Biochemist: How does a binder grip a site where exposed prolines and small hydrophobic side chains lie among polar loops and positive charges? The target is the bacterial UPF0235 protein B5V00_15990.

Target sequence: MPCLQSTADGVVLAILVQPRASRNQLVGMQGNELKVRLTSPPVEGAANKLCGRFFSKLFGIARGQVELIAGDKSRHKRLLLHGVSESDARRVLSEYLPSDS

Starting minibinder: PTLEESIQDFIDFFESQGLPSERKNIVKNLKAVAKLKKAGKKAAAIKKAEAHFLDKHEVLQDAWSKAGSSSEAAEEALKERNAIIERILALLDQ

In silico complex, binder last:
């Protein structure tokens, strides 16, 4: 998956955030990024906090294991999932996205 | 509209969404925000309001998920809720 990059500390997930959606939802791949719709109030930093909560629940890890490493003020964000292997992340995401085969 | 009127709109919004049990928590938190604003602690008031709005956003999302609300209904309600939030934050920033 082009949105995943293995590192020594875990896996980096590249995402594209679509804010002000009606529901939180994994949409699919857009280029090299995983597109995610997030409902977010018009509050400073809300998208970053809600991203962390969404992905920690999705991967079944603690909120502190999800680190925003790039994209603090951008819809294009990179999250380090501490302690998550690329193969485990691929398995989790495949449950929500159709396989390309 | 005044800060107090806008706070009441936020309370009324949650009642309109079938969440009247949230009234006490919203009143407690947003009265504390108004008190900070009156004390001249603008940044603290804004920070507290923002934290409260994030907490209530999760409550609203959970309720809509459990109720099976349509995407169209949720989108319209979010527009109303967001307009109220924007007005409160603007009043706090004055």
């Amino acid at each position: 998956m082009p949105c995943l990059q293995s590192t020594a500390d875990g896996v980096v997930l590249a995402i594209l955030v679509q804010p002000r959606a009606s529901r939180n939802q994994l949409v699919g791949m857009q280029g090299n990024e995983l597109k995610v719709r997030l409902t977010s109030p018009p509050v400073e930093g809300a998208a970053n906090k809600l991203c962390g909560r969404f992905f920690s629940k999705l991967f079944g890890i603690a909120r502190g294991q999800v680190e925003l490493i790039a994209g603090d003020k951008s819809r294009h964000k990179r999250l380090l999932l501490h302690g998550v292997s690329e193969s485990d992340a691929r398995r989790v995401l495949s449950e929500y996205l159709p396989s390309d085969s | 509209p005044t800060l107090e009127e806008s706070i009441q709109d936020f309370i009324d919004f949650f009642e309109s969404q079938g969440l009247p049990s949230e009234r006490k928590n919203i009143v407690k938190n947003l009265k504390a925000v108004a008190k900070l604003k009156k004390a001249g602690k603008k940044a603290a008031a804004i920070k507290k309001a923002e934290a409260h709005f994030l907490d209530k956003h999760e409550v609203l999302q959970d309720a809509w998920s459990k109720a099976g609300s349509s995407s169209e209904a949720a989108e319209e309600a979010l527009k109303e809720r967001n307009a109220i939030i924007e007005r409160i934050l603007a009043l706090l920033d004055q």

Structural biologist: It has to cover nonpolar surface while satisfying the polar groups nearby. On binder helix 3, E50, F53 and L54 meet target V43, H57 and Q61 hydrogen-bond to target T39, and E58 pairs with target R53. From helix 4, N82, I85 and E86 rest against target P42. All structures and binding effects here are computed, not measured.

Biochemist: I need a candidate at least as good as the parent sequence, meaning the best so far. Does L78Y with E86D clear that bar?

Structural biologist: No, it is predicted to fall short. On helix 4, L78 contacts target S22 and T39, and E86 contacts target P42. Tyrosine adds bulk and aspartate shortens the reach, but without a reliable pose neither can be singled out.

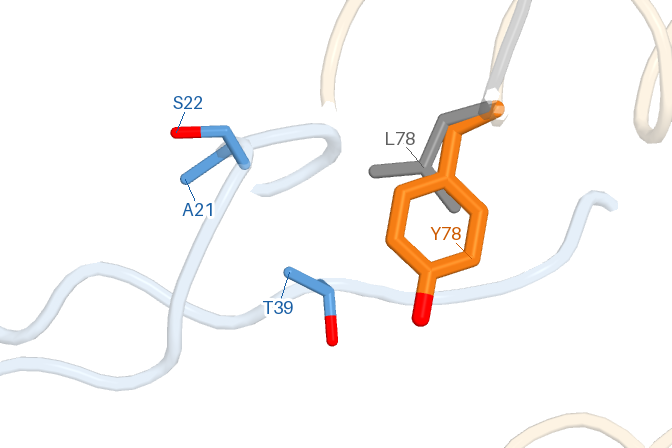
L78Y laid onto the parent's pose, with the old side chain gray, the new one orange, and target A21, S22 and T39 blue. Each close-up shows one of several predicted models, with close polar atoms joined by dashes; some don't hold up in repeat predictions, and the text doesn't count them.

Biochemist: What's the binding outcome of H57L with N82F?

Structural biologist: A predicted reduction, with no dependable placement. Leucine cannot reproduce H57's hydrogen bonds to target T39, and phenylalanine may crowd target P42, where N82 sits. Either could be responsible.

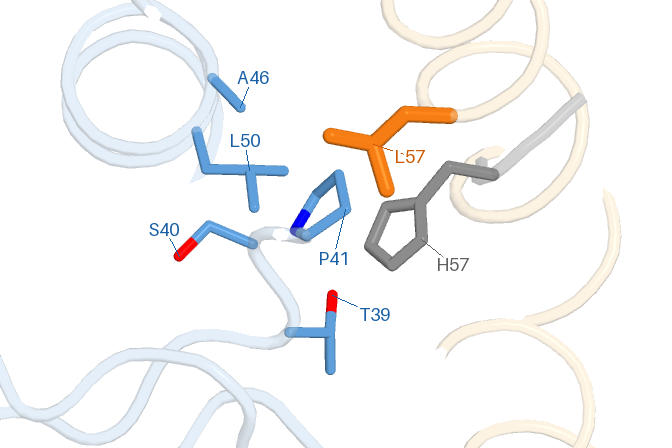
H57L beside target T39, S40, P41 and L50.

Biochemist: Is S69V with S71D an improvement or a regression?

Structural biologist: A predicted improvement, so both edits are carried forward. On helix 4, S71 only grazes the target, whereas D71 forms salt bridges with target R20 and R23. Loop residue V69 gains a faint contact with that same R23. Binder Q61 picks up a hydrogen bond to the target's S22 backbone, while H57 gives up part of its bonding to target T39. Charge pairing is a plausible reason, though the edits aren't separated.

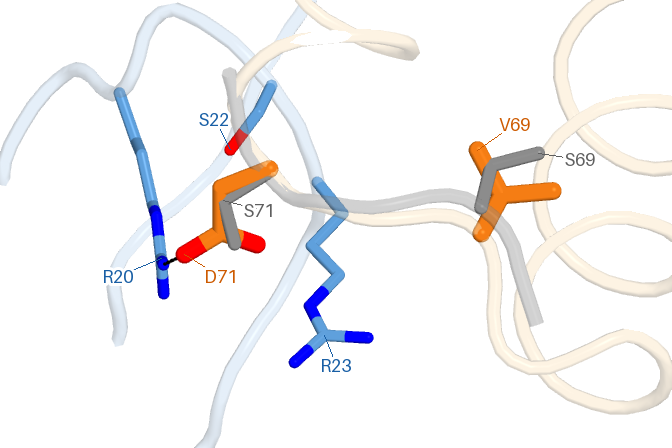
S71D and S69V near target R20, S22 and R23.

Biochemist: Does D71W with I85F at least match the parent sequence?

Structural biologist: No, its computed binding falls far short, and its pose is uncertain. Tryptophan removes the charge that pairs with target R20 and R23, while phenylalanine puts a broad ring where I85 fits against target P42.

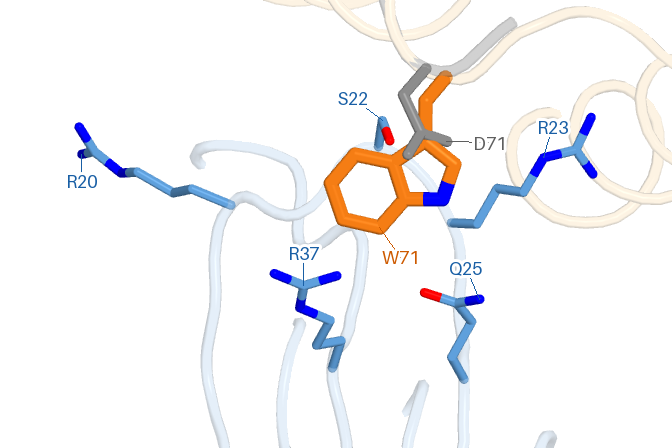
D71W with target R20, S22, R23, Q25 and R37.

Biochemist: What does Q61M do to binding?

Structural biologist: It improves in the prediction, and M61 is kept. This helix 3 position trades hydrogen bonds to the backbone of target S22 and N24 for packing against S22. Binder A74 gains contact with target A21, although L54 leaves target V43 and D71 loses its bridge to target R23. A flexible, nonpolar side chain may simply fit this loop better.

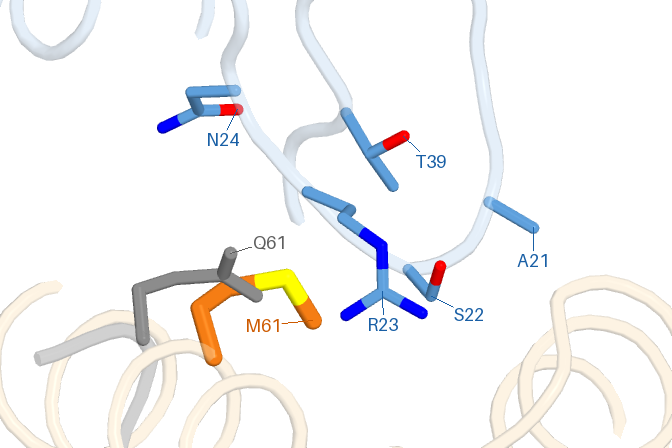
Q61M beside target S22, N24 and T39.

Biochemist: Is N82V with E86I a step forward or back?

Structural biologist: A large step back in modelled binding. Both original side chains touch target P42. Their replacements are more hydrophobic but branch close to the backbone, which may suit neither the helix nor the fit. There is no trustworthy pose to check that against.

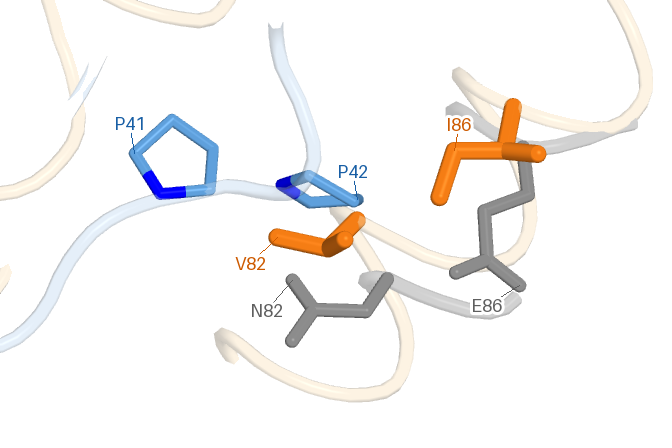
N82V and E86I laid onto the parent's pose by target P41 and P42.

Biochemist: Does F53Y with N82Q hold level with the parent sequence?

Structural biologist: No, it is predicted to be far weaker, with no settled pose. The edits add just a hydroxyl near target V43 and a methylene near target P42, suggesting that at least one spot has little tolerance for extra atoms.

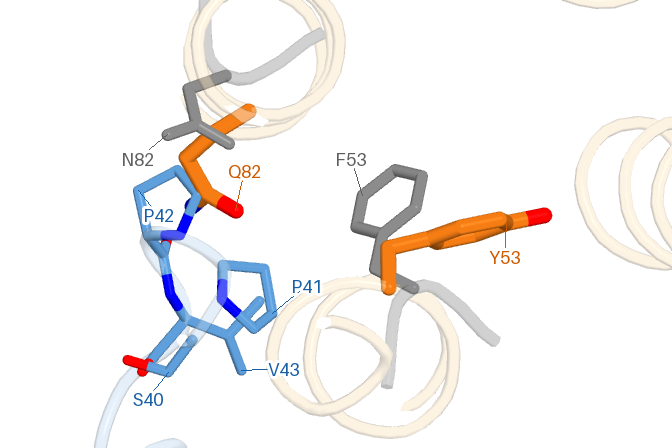
N82Q and F53Y laid onto the parent's pose along target S40 to V43.

Biochemist: How does binding respond to S65D with A74R?

Structural biologist: It is predicted to improve, and both join the parent sequence. Position 65 on helix 3 only brushes target R23 before and after. On helix 4, A74 contacts target A21 and S22, whereas R74 lies along S22 and R23, despite the like charge. Binder D71 switches from target R20 to R23, perhaps offsetting that repulsion. Binder M61 and L78 gain packing on target T39 and S22 respectively, while L54 loses target P41 and E75 loses target A21. Neither edit can claim the gain alone.

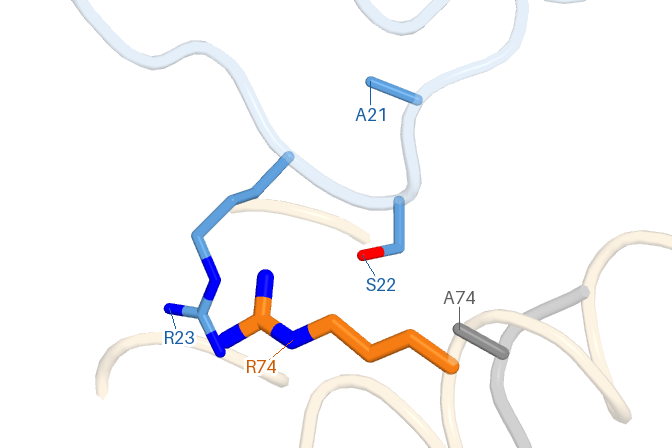
A74R beside target A21, S22 and R23.

Biochemist: Is E50M with R74D better or worse?

Structural biologist: Far worse by prediction. Each edit removes a like-charge pairing, E50 with target E44 and R74 with target R23. But E50 also rests on target V43, and R74 on target S22 and R23. Lost packing may outweigh the electrostatic relief, though the geometry is unresolved.

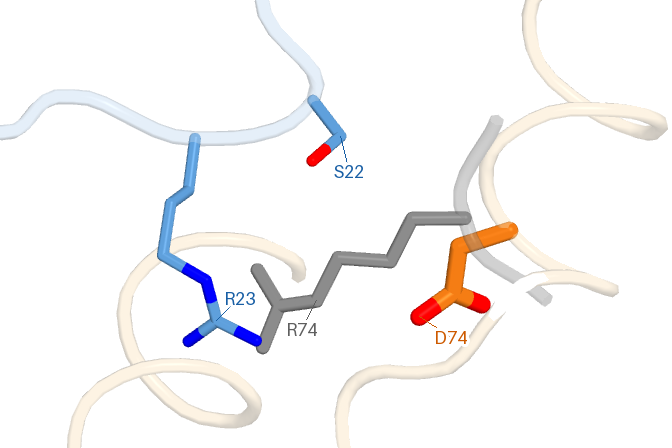
R74D laid onto the parent's pose near target S22 and R23.

Biochemist: Does E50Y with E86R meet the standard of the parent sequence?

Structural biologist: No, expected binding is far below it. An aromatic ring replaces the glutamate by target V43, and a long cation replaces the one by target P42. With no credible pose, shape and charge effects can't be separated.

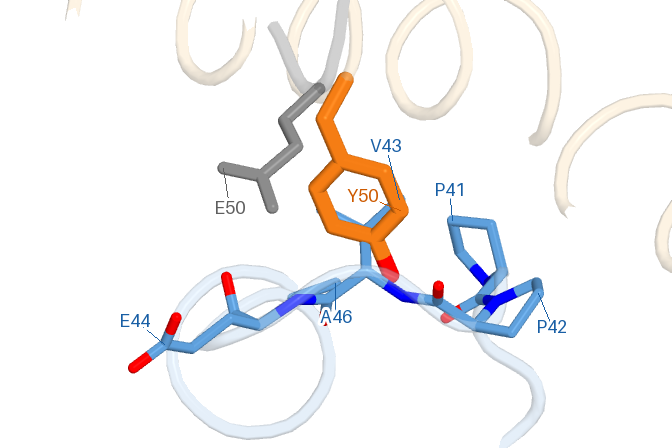
E50Y laid onto the parent's pose near target V43 and E44.

Biochemist: What's the outcome of M61N with D71Y?

Structural biologist: A large predicted reduction. N61 hydrogen-bonds to target T39 in place of methionine's packing. Y71 lies against target S22 and R23, but loses aspartate's hydrogen bond and salt bridge to them. Binder V69's backbone hydrogen bond to target R23 also goes. New contacts, including a bridge from binder D62 to target K57, apparently don't compensate.

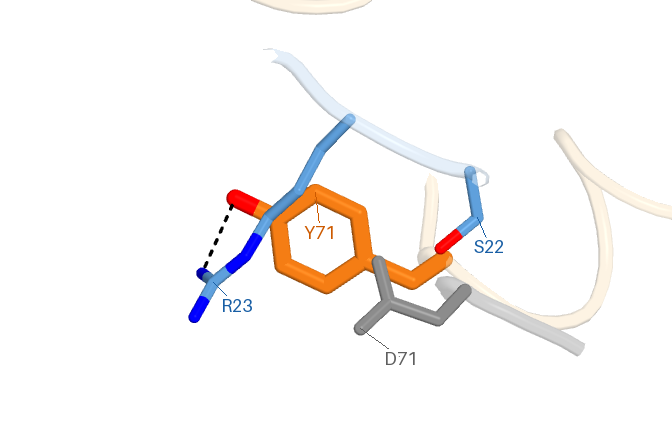
D71Y beside target S22 and R23.

Biochemist: Is E50M alone an improvement or a regression?

Structural biologist: A large computed regression. M50 finds no stable contact, and the binder shifts. F53 leaves target V43, L54 leaves target A46, and H57 loses its bond to the target's T39 backbone. Other contacts form, such as binder D62 with target R53, but I infer that E50 helps keep helix 3 in register, even with target E44 nearby.

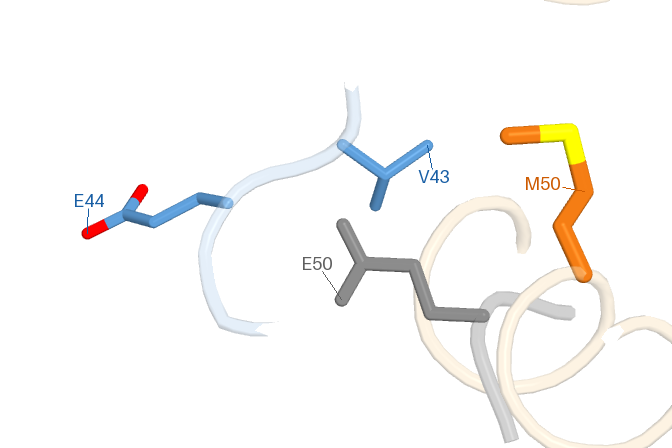
E50M beside target V43 and E44.

Biochemist: Is N82M at least as good as the parent sequence?

Structural biologist: No, it is predicted to bind far less well, and can't be placed reliably. This isolates position 82. Since candidates carrying phenylalanine, valine or glutamine there also lose ground, asparagine's short, polar shape seems to suit the space by target P42.

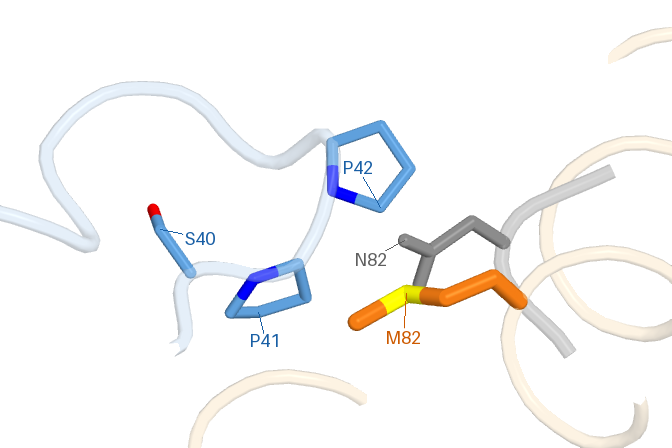
N82M near target S40, P41 and P42.

Biochemist: What happens to binding with E58G and L78H?

Structural biologist: It drops sharply in the prediction. On helix 3, glycine gives up E58's packing on target L50 and its salt bridges to target R53 and K57, and may loosen the helix. H78 keeps contact with target S22, bonds to its backbone and reaches target T39. The losses at 58 look the likelier cause, but that isn't isolated.

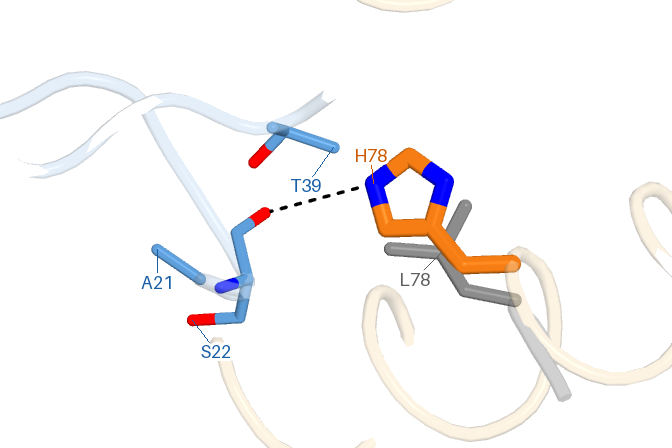
L78H beside target A21, S22 and T39.

Biochemist: Is L54V with E75K a gain or a loss?

Structural biologist: A predicted gain, and both are kept. On helix 3, the smaller V54 retains target A46 and L50 but lets go of target K49. Position 75 on helix 4 reverses charge, yet only skims target S22 either way. The contacts don't explain this result.

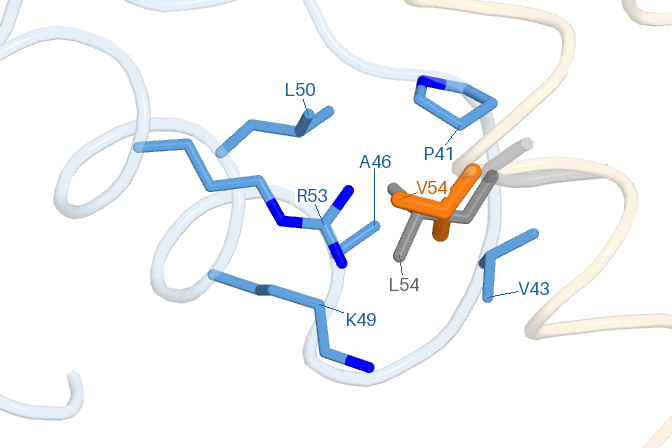
L54V near target A46, K49 and L50.

Biochemist: Does H57L with R74D clear the bar set by the parent sequence?

Structural biologist: No, modelled binding falls far short, with no clear pose. H57 bonds to the target's T39 backbone and nestles among target S40, P41 and L50; leucine can offer only packing. Aspartate complements target R23 in charge but lacks arginine's reach. Neither edit appears alone, so their shares are unknown.

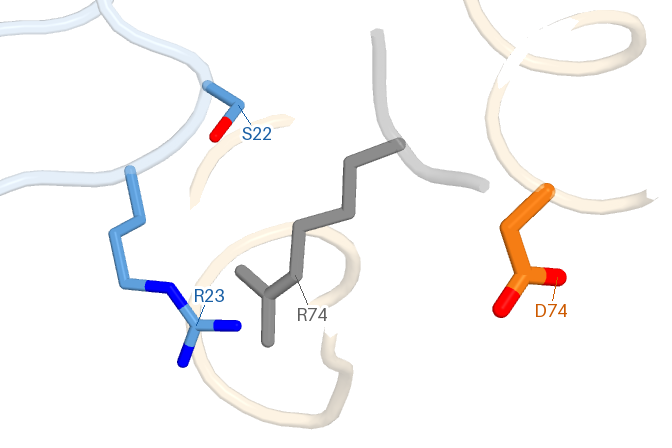
R74D laid onto the parent's pose beside target S22 and R23.

Biochemist: Which candidate ranks highest overall?

Structural biologist: The one carrying L54V, Q61M, S65D, S69V, S71D, A74R and E75K. Its predicted binding is far better than the starting design's, and its interface is modelled with confidence.

Final sequence: PTLEESIQDFIDFFESQGLPSERKNIVKNLKAVAKLKKAGKKAAAIKKAEAHFVDKHEVLMDAWDKAGVSDEARKEALKERNAIIERILALLDQ

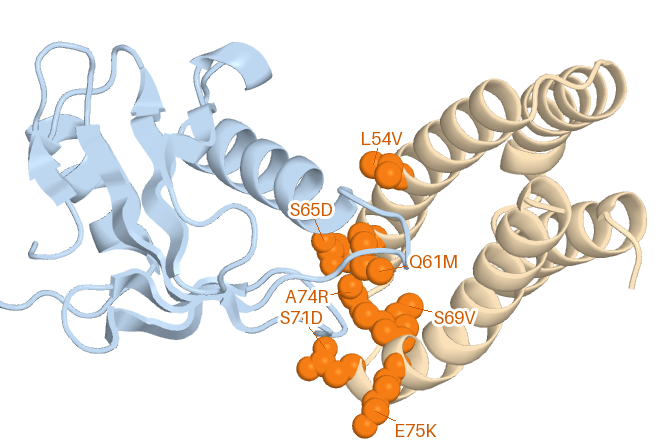
The whole final complex, with the target pale blue, the binder pale orange, and side chains that differ from the start as orange spheres.

Biochemist: So what does this target want from a binder?

Structural biologist: On helix 3, the predictions favor E50 and F53 against target V43, a compact hydrophobe such as V54 by target A46 and L50, and H57 bonding to the target's T39 backbone, with nonpolar M61 alongside. Acidic D55 and E58 meet target R53, and E58 also reaches target K57.

At target S22 and R23, they favor the binder's D71 carboxylate, V69 backbone hydrogen bond and long R74 side chain. Around target P42, they favor N82, together with I85 and E86.

They disfavor methionine at binder position 50 and replacing N82. On the weaker evidence of paired edits, they also disfavor aromatics at 71, aspartate at 74, and removing H57, E58 or E86. Relieving a like-charge pairing appears to be a poor trade here when it costs packing.